# A nanobody against a Bacteroidales anti-sigma factor antagonist

The target was an anti-sigma factor antagonist from Bacteroidales, possibly a single domain of the full protein.

Target sequence: MNVTIKEQDGNMVAFLAGSLDTAAAAETEKAMSPLNDVKGKDIIIDCTDLEYISSAGLRIFLGILQNAQTKGGHVYIKGINDKVRAIFAITGFSNIFQFK

The site combined helical surface with neighbouring loops, offering both hydrophobic side chains and hydrogen-bonding partners. The binder was a 125-residue nanobody (VHH), numbered here sequentially along its chain, as is the target.

Starting nanobody: QVQLVESGGGVVQPGRSLRLSCAASGSISSIEIMGWYRQAPGKQRELVASIWIGVGFLNYADSVKGRFTISRDNSKNTMYLQMNSLKPEDTAVYYCYALDLSGLAGPGGEIESYWGQGTQVTVSS

Predicted starting complex, target first:
């Protein structure tokens, strides 16, 4: 599970690659923590190479969204596969997040 | 196992309010999401509102934002849906649901879902 964070066109983009299972959650949350310092900019979570997401991973995404909302920023999700999309549908994430 | 029992449905005029209740019992300590779906005749079941337990994150369908409020009484293991300013378009069977996400830990994991029997809400003059 890898996380790369870059600023692109005034947005903060986090590129996720691999399986965000329970074992990877703590390291992933730490690697994504710079997104909690973003103010007034949009955040893009690029899931193009994300293979799986656990309930612990879903809570990381919620934490990022909640923090961004208090600071006037928007969070967008880009590029989810069919398995992640099904998890998002049943948990309500499809309704919570905006998609690009 | 988890049992969910809905109540509070009925027939009301447009602009009125109803309050739905969902009492949960059984093995509820592992439930991470609770909420409401609705299904109108000839339509697919759609999410109305949900709550992430513990975190307290609330989710609403756009069609009900500002009119409906989801809440939970932890001491009674009961979830509520306050439905204000009801419209004919809100006519549906409303289902309480609960999700156990504890199995969603790695590939091959499963989400367990539990559903109530449904309660009819009819908004008609």
């Amino acid at each position: 599970m890898n996380v790369t964070i870059k600023e692109q066109d005034g947005n903060m983009v986090a590129f996720l690659a691999g399986s965000l299972d329970t074992a990877a959650a703590a390291e992933t949350e730490k690697a994504m923590s710079p997104l909690n310092d973003v103010k007034g900019k949009d955040i893009i979570i690029d899931c193009t190479d994300l293979e799986y997401i656990s309930s612990a991973g879903l809570r990381i995404f919620l934490g990022i969204l909640q923090n961004a909302q208090t600071k006037g920023g928007h969070v967008y999700i880009k590029g989810i596969n069919d398995k992640v999309r099904a998890i998002f549908a049943i948990t309500g994430f499809s309704n919570i997040f905006q998609f690009k | 196992q988890v049992q969910l029992v809905e109540s509070g449905g009925g027939v009301v005029q447009p602009g009125r309010s109803l309050r739905l209740s969902c009492a949960a019992s059984g093995s509820i300590s592992s439930i991470e999401i609770m909420g409401w779906y609705r299904q109108a005749p000839g339509k697919q079941r759609e999410l109305v509102a949900s709550i992430w337990i513990g975190v307290g994150f609330l989710n609403y369908a756009d069609s009900v934002k500002g009119r409906f409020t989801i809440s939970r009484d932890n001491s009674k293991n009961t979830m509520y849906l306050q439905m204000n300013s009801l419209k004919p378009e809100d006519t549906a069977v409303y289902y309480c649901y609960a999700l156990d996400l504890s199995g969603l830990a790695g590939p091959g994991g499963e989400i367990e879902s539990y559903w109530g029997q449904g309660t009819q809400v009819t908004v008609s003059s």

All structures and binding outcomes here came from computational prediction, with no experimental measurement.

At the start, the nanobody's CDR2 loop lay against target L58, L62, Q66, F93, N95 and I96. CDR3 reached target T22, Y52, S54, S55, I87, I90 and T91, while E32 in CDR1 formed a salt bridge with target R59. Each variant was built on the best design so far, called the baseline, and compared with it. Substitutions always refer to nanobody positions.

## CDR2 beside target N95 and I96

The first substitution, N59F, replaced an asparagine that hydrogen-bonded to target N95 and rested against N95 and I96. Predicted binding went up, and this variant became the baseline. The phenylalanine touched the same residues without the hydrogen bond, and nanobody L101 lost a backbone hydrogen bond to target S55. A polar amide may have been a poor match beside the hydrophobic I96.

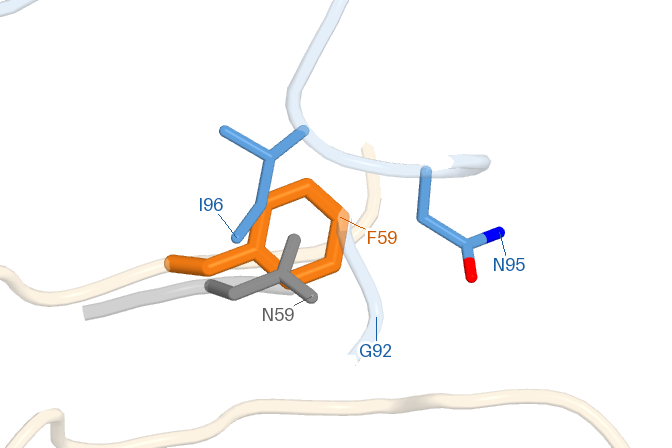
N59F near target G92, N95 and I96, with the old side chain in gray, the new one in orange and target residues in blue. These views use one predicted model apiece and draw its polar contacts as dashes; a bond that most other predictions lack is treated as absent in the text.

F59G then removed the ring that lay against target N95 and I96. The predicted effect was inconsequential, and F59 stayed. Glycine only grazed those residues, but nanobody W52 gained a hydrogen bond to the backbone of target T91, and L101 regained its bond to target S55. These gains may have offset the lost packing. Alternatively, the earlier benefit may have owed more to removing asparagine than to adding a ring.

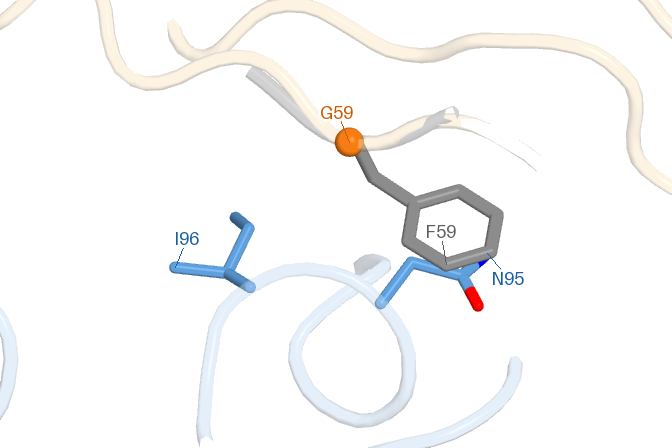
F59G near target N95 and I96, with the old binder laid onto the new pose.

## CDR3 and the surface from target T22 to T91

I111L moved the branch point of a side chain that touched target I90. Set against the baseline, this variant was predicted to be a weaker binder and was dropped. Leucine still reached I90, but contacts shifted along CDR3: L101 left target T91, L104 loosened from target S55, and L99, A105 and P107 found new partners. Isoleucine's shape may have supported the loop better, although the contacts alone did not explain the result.

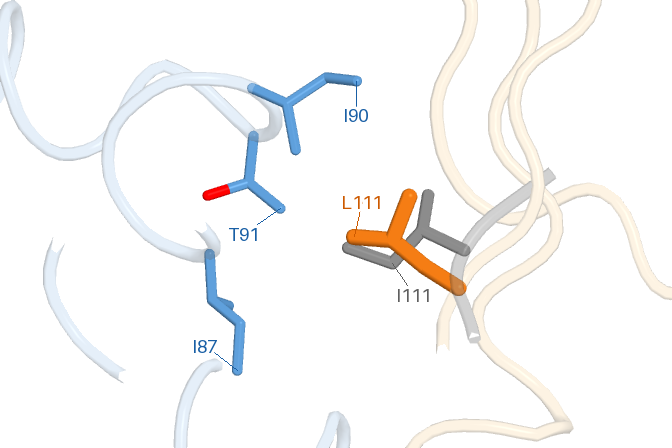
I111L near target I87, I90 and T91.

A105L enlarged a residue whose backbone hydrogen-bonded to target T22. With this substitution, predicted binding held steady, so alanine remained. Leucine preserved the hydrogen bonding and added side-chain contact with T22. The position evidently had room, but the extra contact brought no clear return.

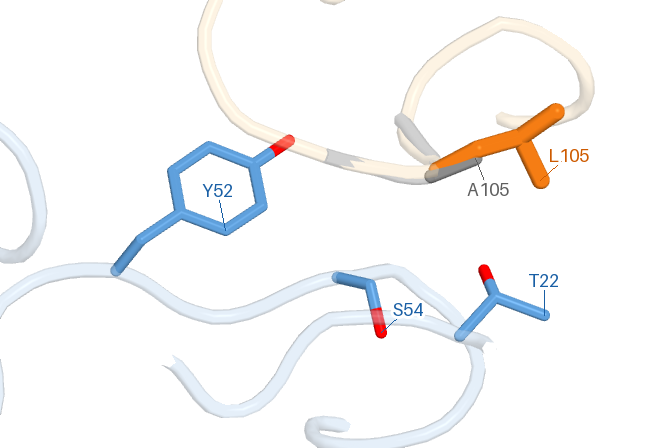
A105L near target T22, Y52 and S54.

The next variant combined F57W, F59L and L104I. In CDR2, F57 had touched target L62, L65, Q66 and I96, and F59 had touched N95 and I96. In CDR3, L104 had contacted target Y52, S54, S55 and I87, with backbone hydrogen bonding to S55. Predicted binding fell sharply, and the variant was discarded. W57 lost target L65 and Q66, L59 traded I96 for G92, and I104 lost S55 while hydrogen-bonding to Y52. Poorer fit in both loops was a plausible cause, but no single substitution could be blamed.

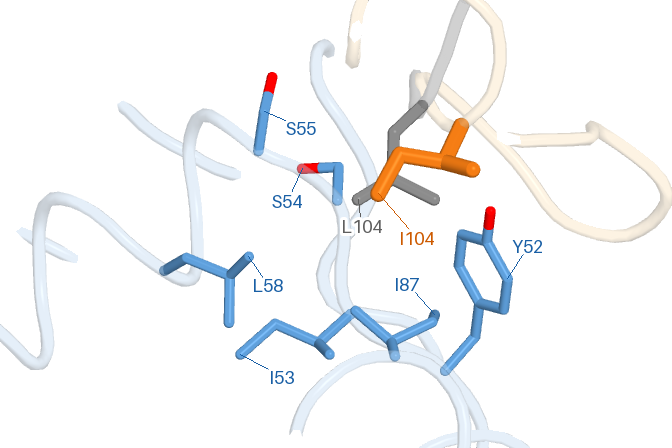
L104I near target Y52, S54, S55 and I87.

G106M added a side chain where glycine had made a backbone hydrogen bond to target Y52. The predicted verdict was neutral, and the baseline stood. Methionine kept that bond without adding contacts of its own. Nearby, nanobody L104 left target S55 and hydrogen-bonded to Y52, suggesting that the loop had an alternative arrangement of similar quality.

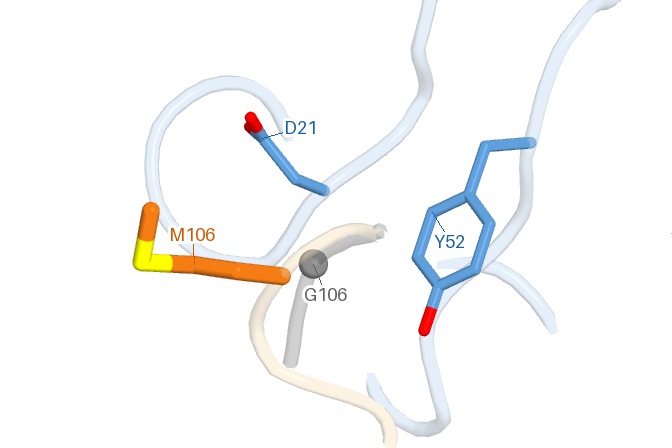
G106M near target D21 and Y52.

L104M put a more flexible side chain in place of the leucine that touched target Y52, S54, S55 and I87. This variant was modelled as an equivalent binder and was not kept. Methionine still contacted S54, S55 and I87, but its backbone hydrogen-bonded to Y52 instead of S55, and nanobody L101 lost target T91. A hydrophobic side chain of similar size apparently filled the space adequately.

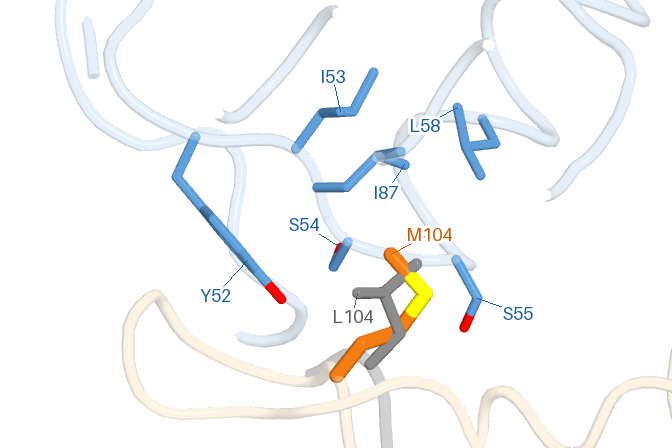
L104M near target Y52, S54, S55 and I87.

G106N placed a polar side chain at the glycine whose backbone bonded to target Y52. Predicted binding was essentially unchanged, and glycine was retained. The bond survived, and nanobody L104 again switched from target S55 to Y52. Since methionine and asparagine behaved alike, position 106 probably contributed mainly through its backbone.

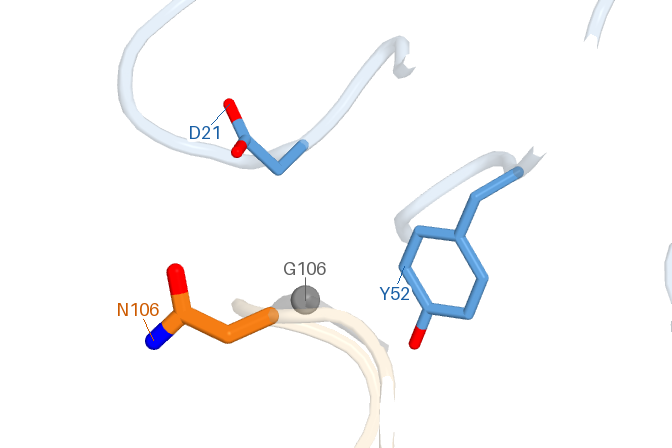
G106N near target D21 and Y52.

L99F introduced an aromatic ring where leucine had rested against target I90. Predicted binding went down, so leucine stayed. Phenylalanine reached both I90 and T91, while a backbone hydrogen bond to target S55 passed from nanobody L104 to L101. The rigid ring may have been awkward to accommodate, a reminder that touching more of the target need not mean fitting it better.

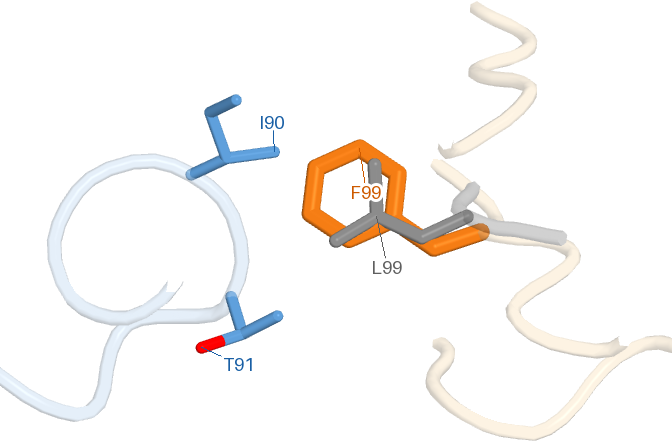
L99F near target I90 and T91.

F59H, L101F and G106Y were tried together. F59 had lain against target N95 and I96, L101 against S55 and T91, and G106 had hydrogen-bonded to Y52. The combination was predicted to be strongly detrimental and was set aside. Each new residue kept those contacts, and F101 also reached target L58, but nanobody L99 lost target I90 and L104 lost its hydrogen bonding to S55. The added bulk may have displaced CDR3, though the more polar histidine could also have contributed.

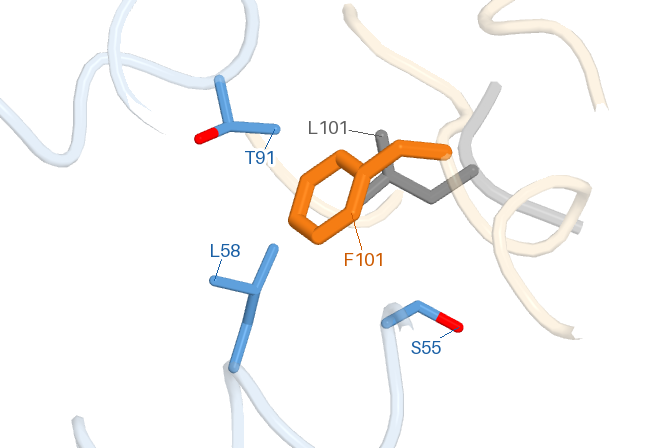
L101F near target S55, L58 and T91.

## CDR2 along target R59, L62 and Q66

Another variant joined V55F and L58P in CDR2 with A105T in CDR3. Nanobody V55 had touched target R59, nanobody L58 had made no lasting target contact, and A105 had hydrogen-bonded through its backbone to target T22. This variant was predicted to be a stronger binder, and all three substitutions entered the baseline.

F55 spanned target R59 and L62, P58 brushed I96, and T105 added side-chain contact with T22 while preserving the hydrogen bonding. Nanobody W52 and F59 both gained contact with target T91, and W52 also hydrogen-bonded to its backbone. An aromatic ring can suit both arginine and leucine as neighbours, and proline may have steadied the loop, but the credit belonged to the set.

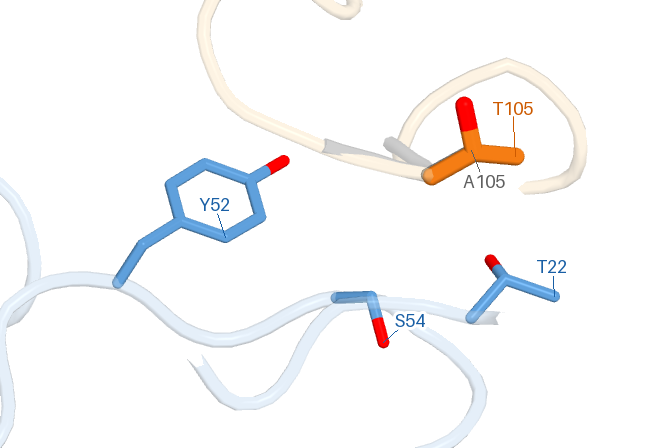
A105T near target T22, Y52 and S54.

F55M, F57M and L101W came next. F55 had covered target R59 and L62, F57 had touched L62, L65, Q66 and I96, and L101 had contacted S55 and T91. With these substitutions, predicted binding weakened greatly, and none was kept. M55 lost target R59, M57 lost L65 and I96, and nanobody W52 lost its hydrogen bond to T91. W101 additionally reached target L58, as phenylalanine had. Looser CDR2 packing, crowding at position 101 or both could have been responsible.

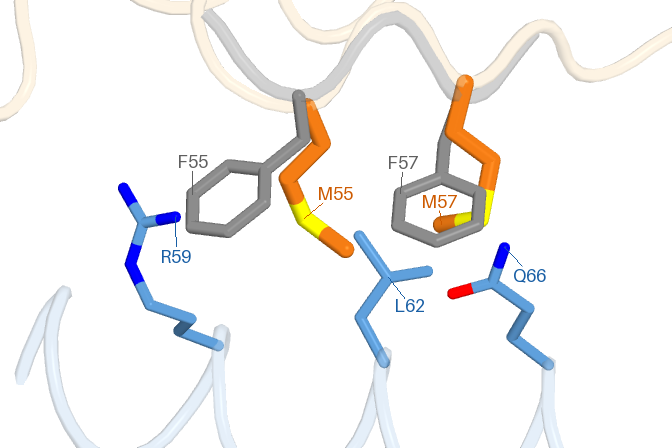
F57M and F55M near target R59, L62 and Q66, with the old binder laid onto the new pose.

F55S, F59S and T105N introduced polar side chains. F55 had touched target R59 and L62, F59 had touched T91, G92, N95 and I96, and T105 had sat against T22. Predicted binding dropped, and the baseline was unchanged. Both serines made only glancing contact, N105 kept just the backbone hydrogen bonding, and nanobody W52 lost target T91. Reduced hydrophobic coverage was a likely cause, although glycine had earlier been tolerated at position 59, so losing that ring alone might not explain it.

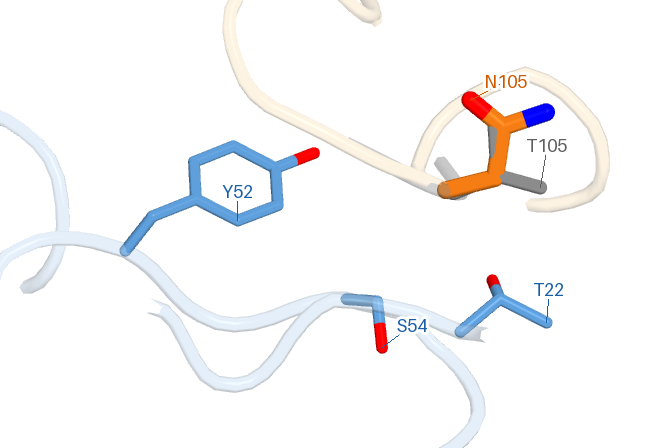
T105N near target T22, Y52 and S54.

F57I exchanged the ring against target L62, L65, Q66 and I96 for a smaller, branched side chain. The predicted verdict was beneficial, and this variant became the baseline. Isoleucine gave up L65 but kept the rest, and the backbone of nanobody F55 gained a hydrogen bond to target Q66. The compact side chain may have let CDR2 settle against the helix while still covering I96, which methionine had not done in its variant.

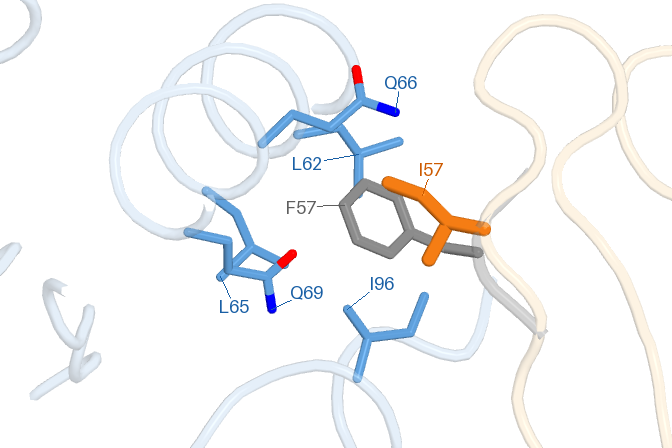
F57I near target L62, L65, Q66 and I96.

## CDR3 at target T22, Y52 and I90

F55V, T105D and P107G were combined. F55 had contacted target R59, L62 and Q66, T105 had touched T22 and bonded to it through the backbone, and P107 had rested on Y52. Compared with the baseline, this variant was predicted to bind more weakly and was dropped. V55 kept only the backbone bond to Q66, and G107 scarcely reached Y52. D105 hydrogen-bonded to target T22 and S55, but the original backbone bonding to T22 disappeared, and nanobody L101 and L104 lost bonds to S55. The new polar contacts apparently did not repay the lost packing and, perhaps, a floppier loop.

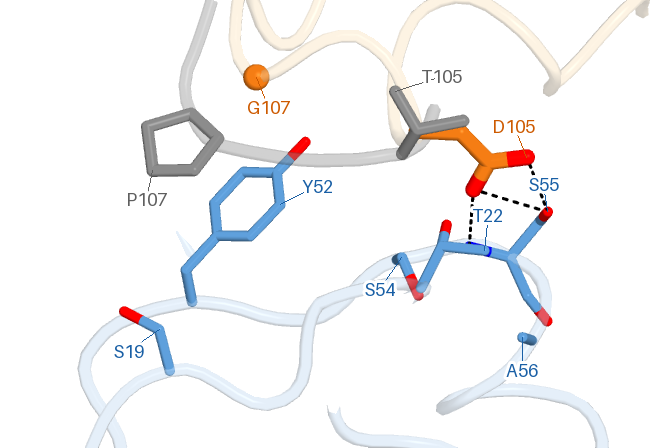
T105D and P107G near target T22, Y52, S54 and S55.

L99M altered the leucine that touched target I90. Predicted binding held steady, and leucine was retained. Methionine made the same contact, suggesting that this position accepted a flexible aliphatic chain more readily than the ring tried earlier.

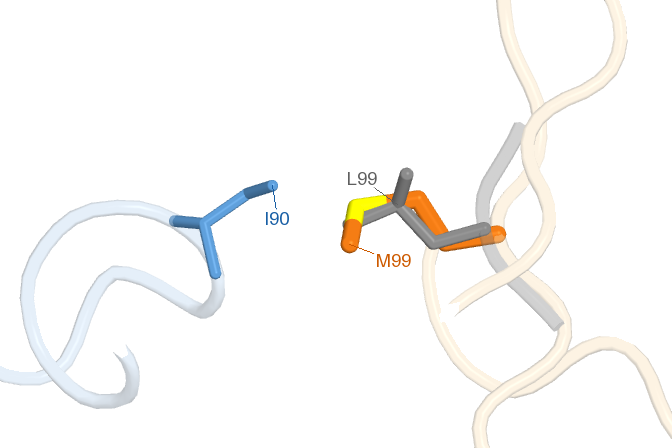
L99M near target I90.

## What the target wants from a binder

The best design carried V55F, F57I, L58P, N59F and A105T. It was predicted to bind far better than the starting nanobody, with a confidently modelled interface.

Final nanobody: QVQLVESGGGVVQPGRSLRLSCAASGSISSIEIMGWYRQAPGKQRELVASIWIGFGIPFYADSVKGRFTISRDNSKNTMYLQMNSLKPEDTAVYYCYALDLSGLTGPGGEIESYWGQGTQVTVSS

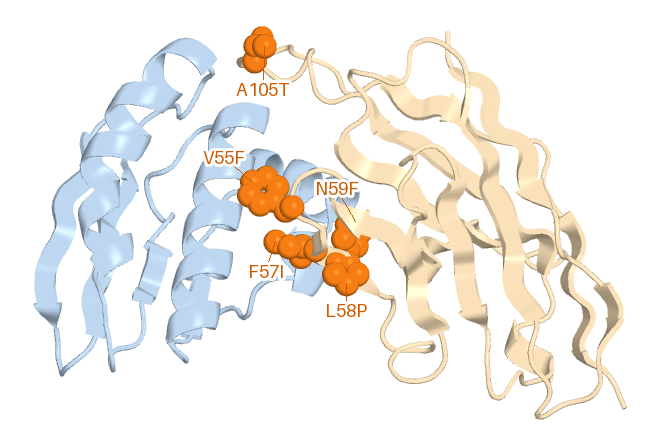
The final complex, with the target in pale blue, the binder in pale orange and side chains that differ from the start as orange spheres.

In CDR2, the predictions favored hydrophobic coverage of the target's helical surface. The clearest single gains came from isoleucine at 57, against target L62, Q66 and I96, and phenylalanine at 59, beside N95 and I96, although glycine matched the latter in an earlier baseline. An aromatic residue at 55, across target R59 and L62, was supported only in combinations, as were P58 and T105. Nanobody W52 and the salt bridge from E32 to target R59 remained in the final interface but were never tested by substitution.

In CDR3, the predictions favored moderate aliphatic side chains: leucine or methionine at 99 and 104, and isoleucine at 111, facing target I90 and I87. Positions 105 and 106 tolerated some variety while their backbones stayed bonded to target T22 and Y52, and the best design kept L101 against T91 and P107 against Y52.

The predictions argued against phenylalanine at 99 and leucine at 111. Less directly, they disfavored combinations that put large rings at 101 or stripped the ring from 55. Throughout, well-fitted side chains appeared to matter more than extra contacts.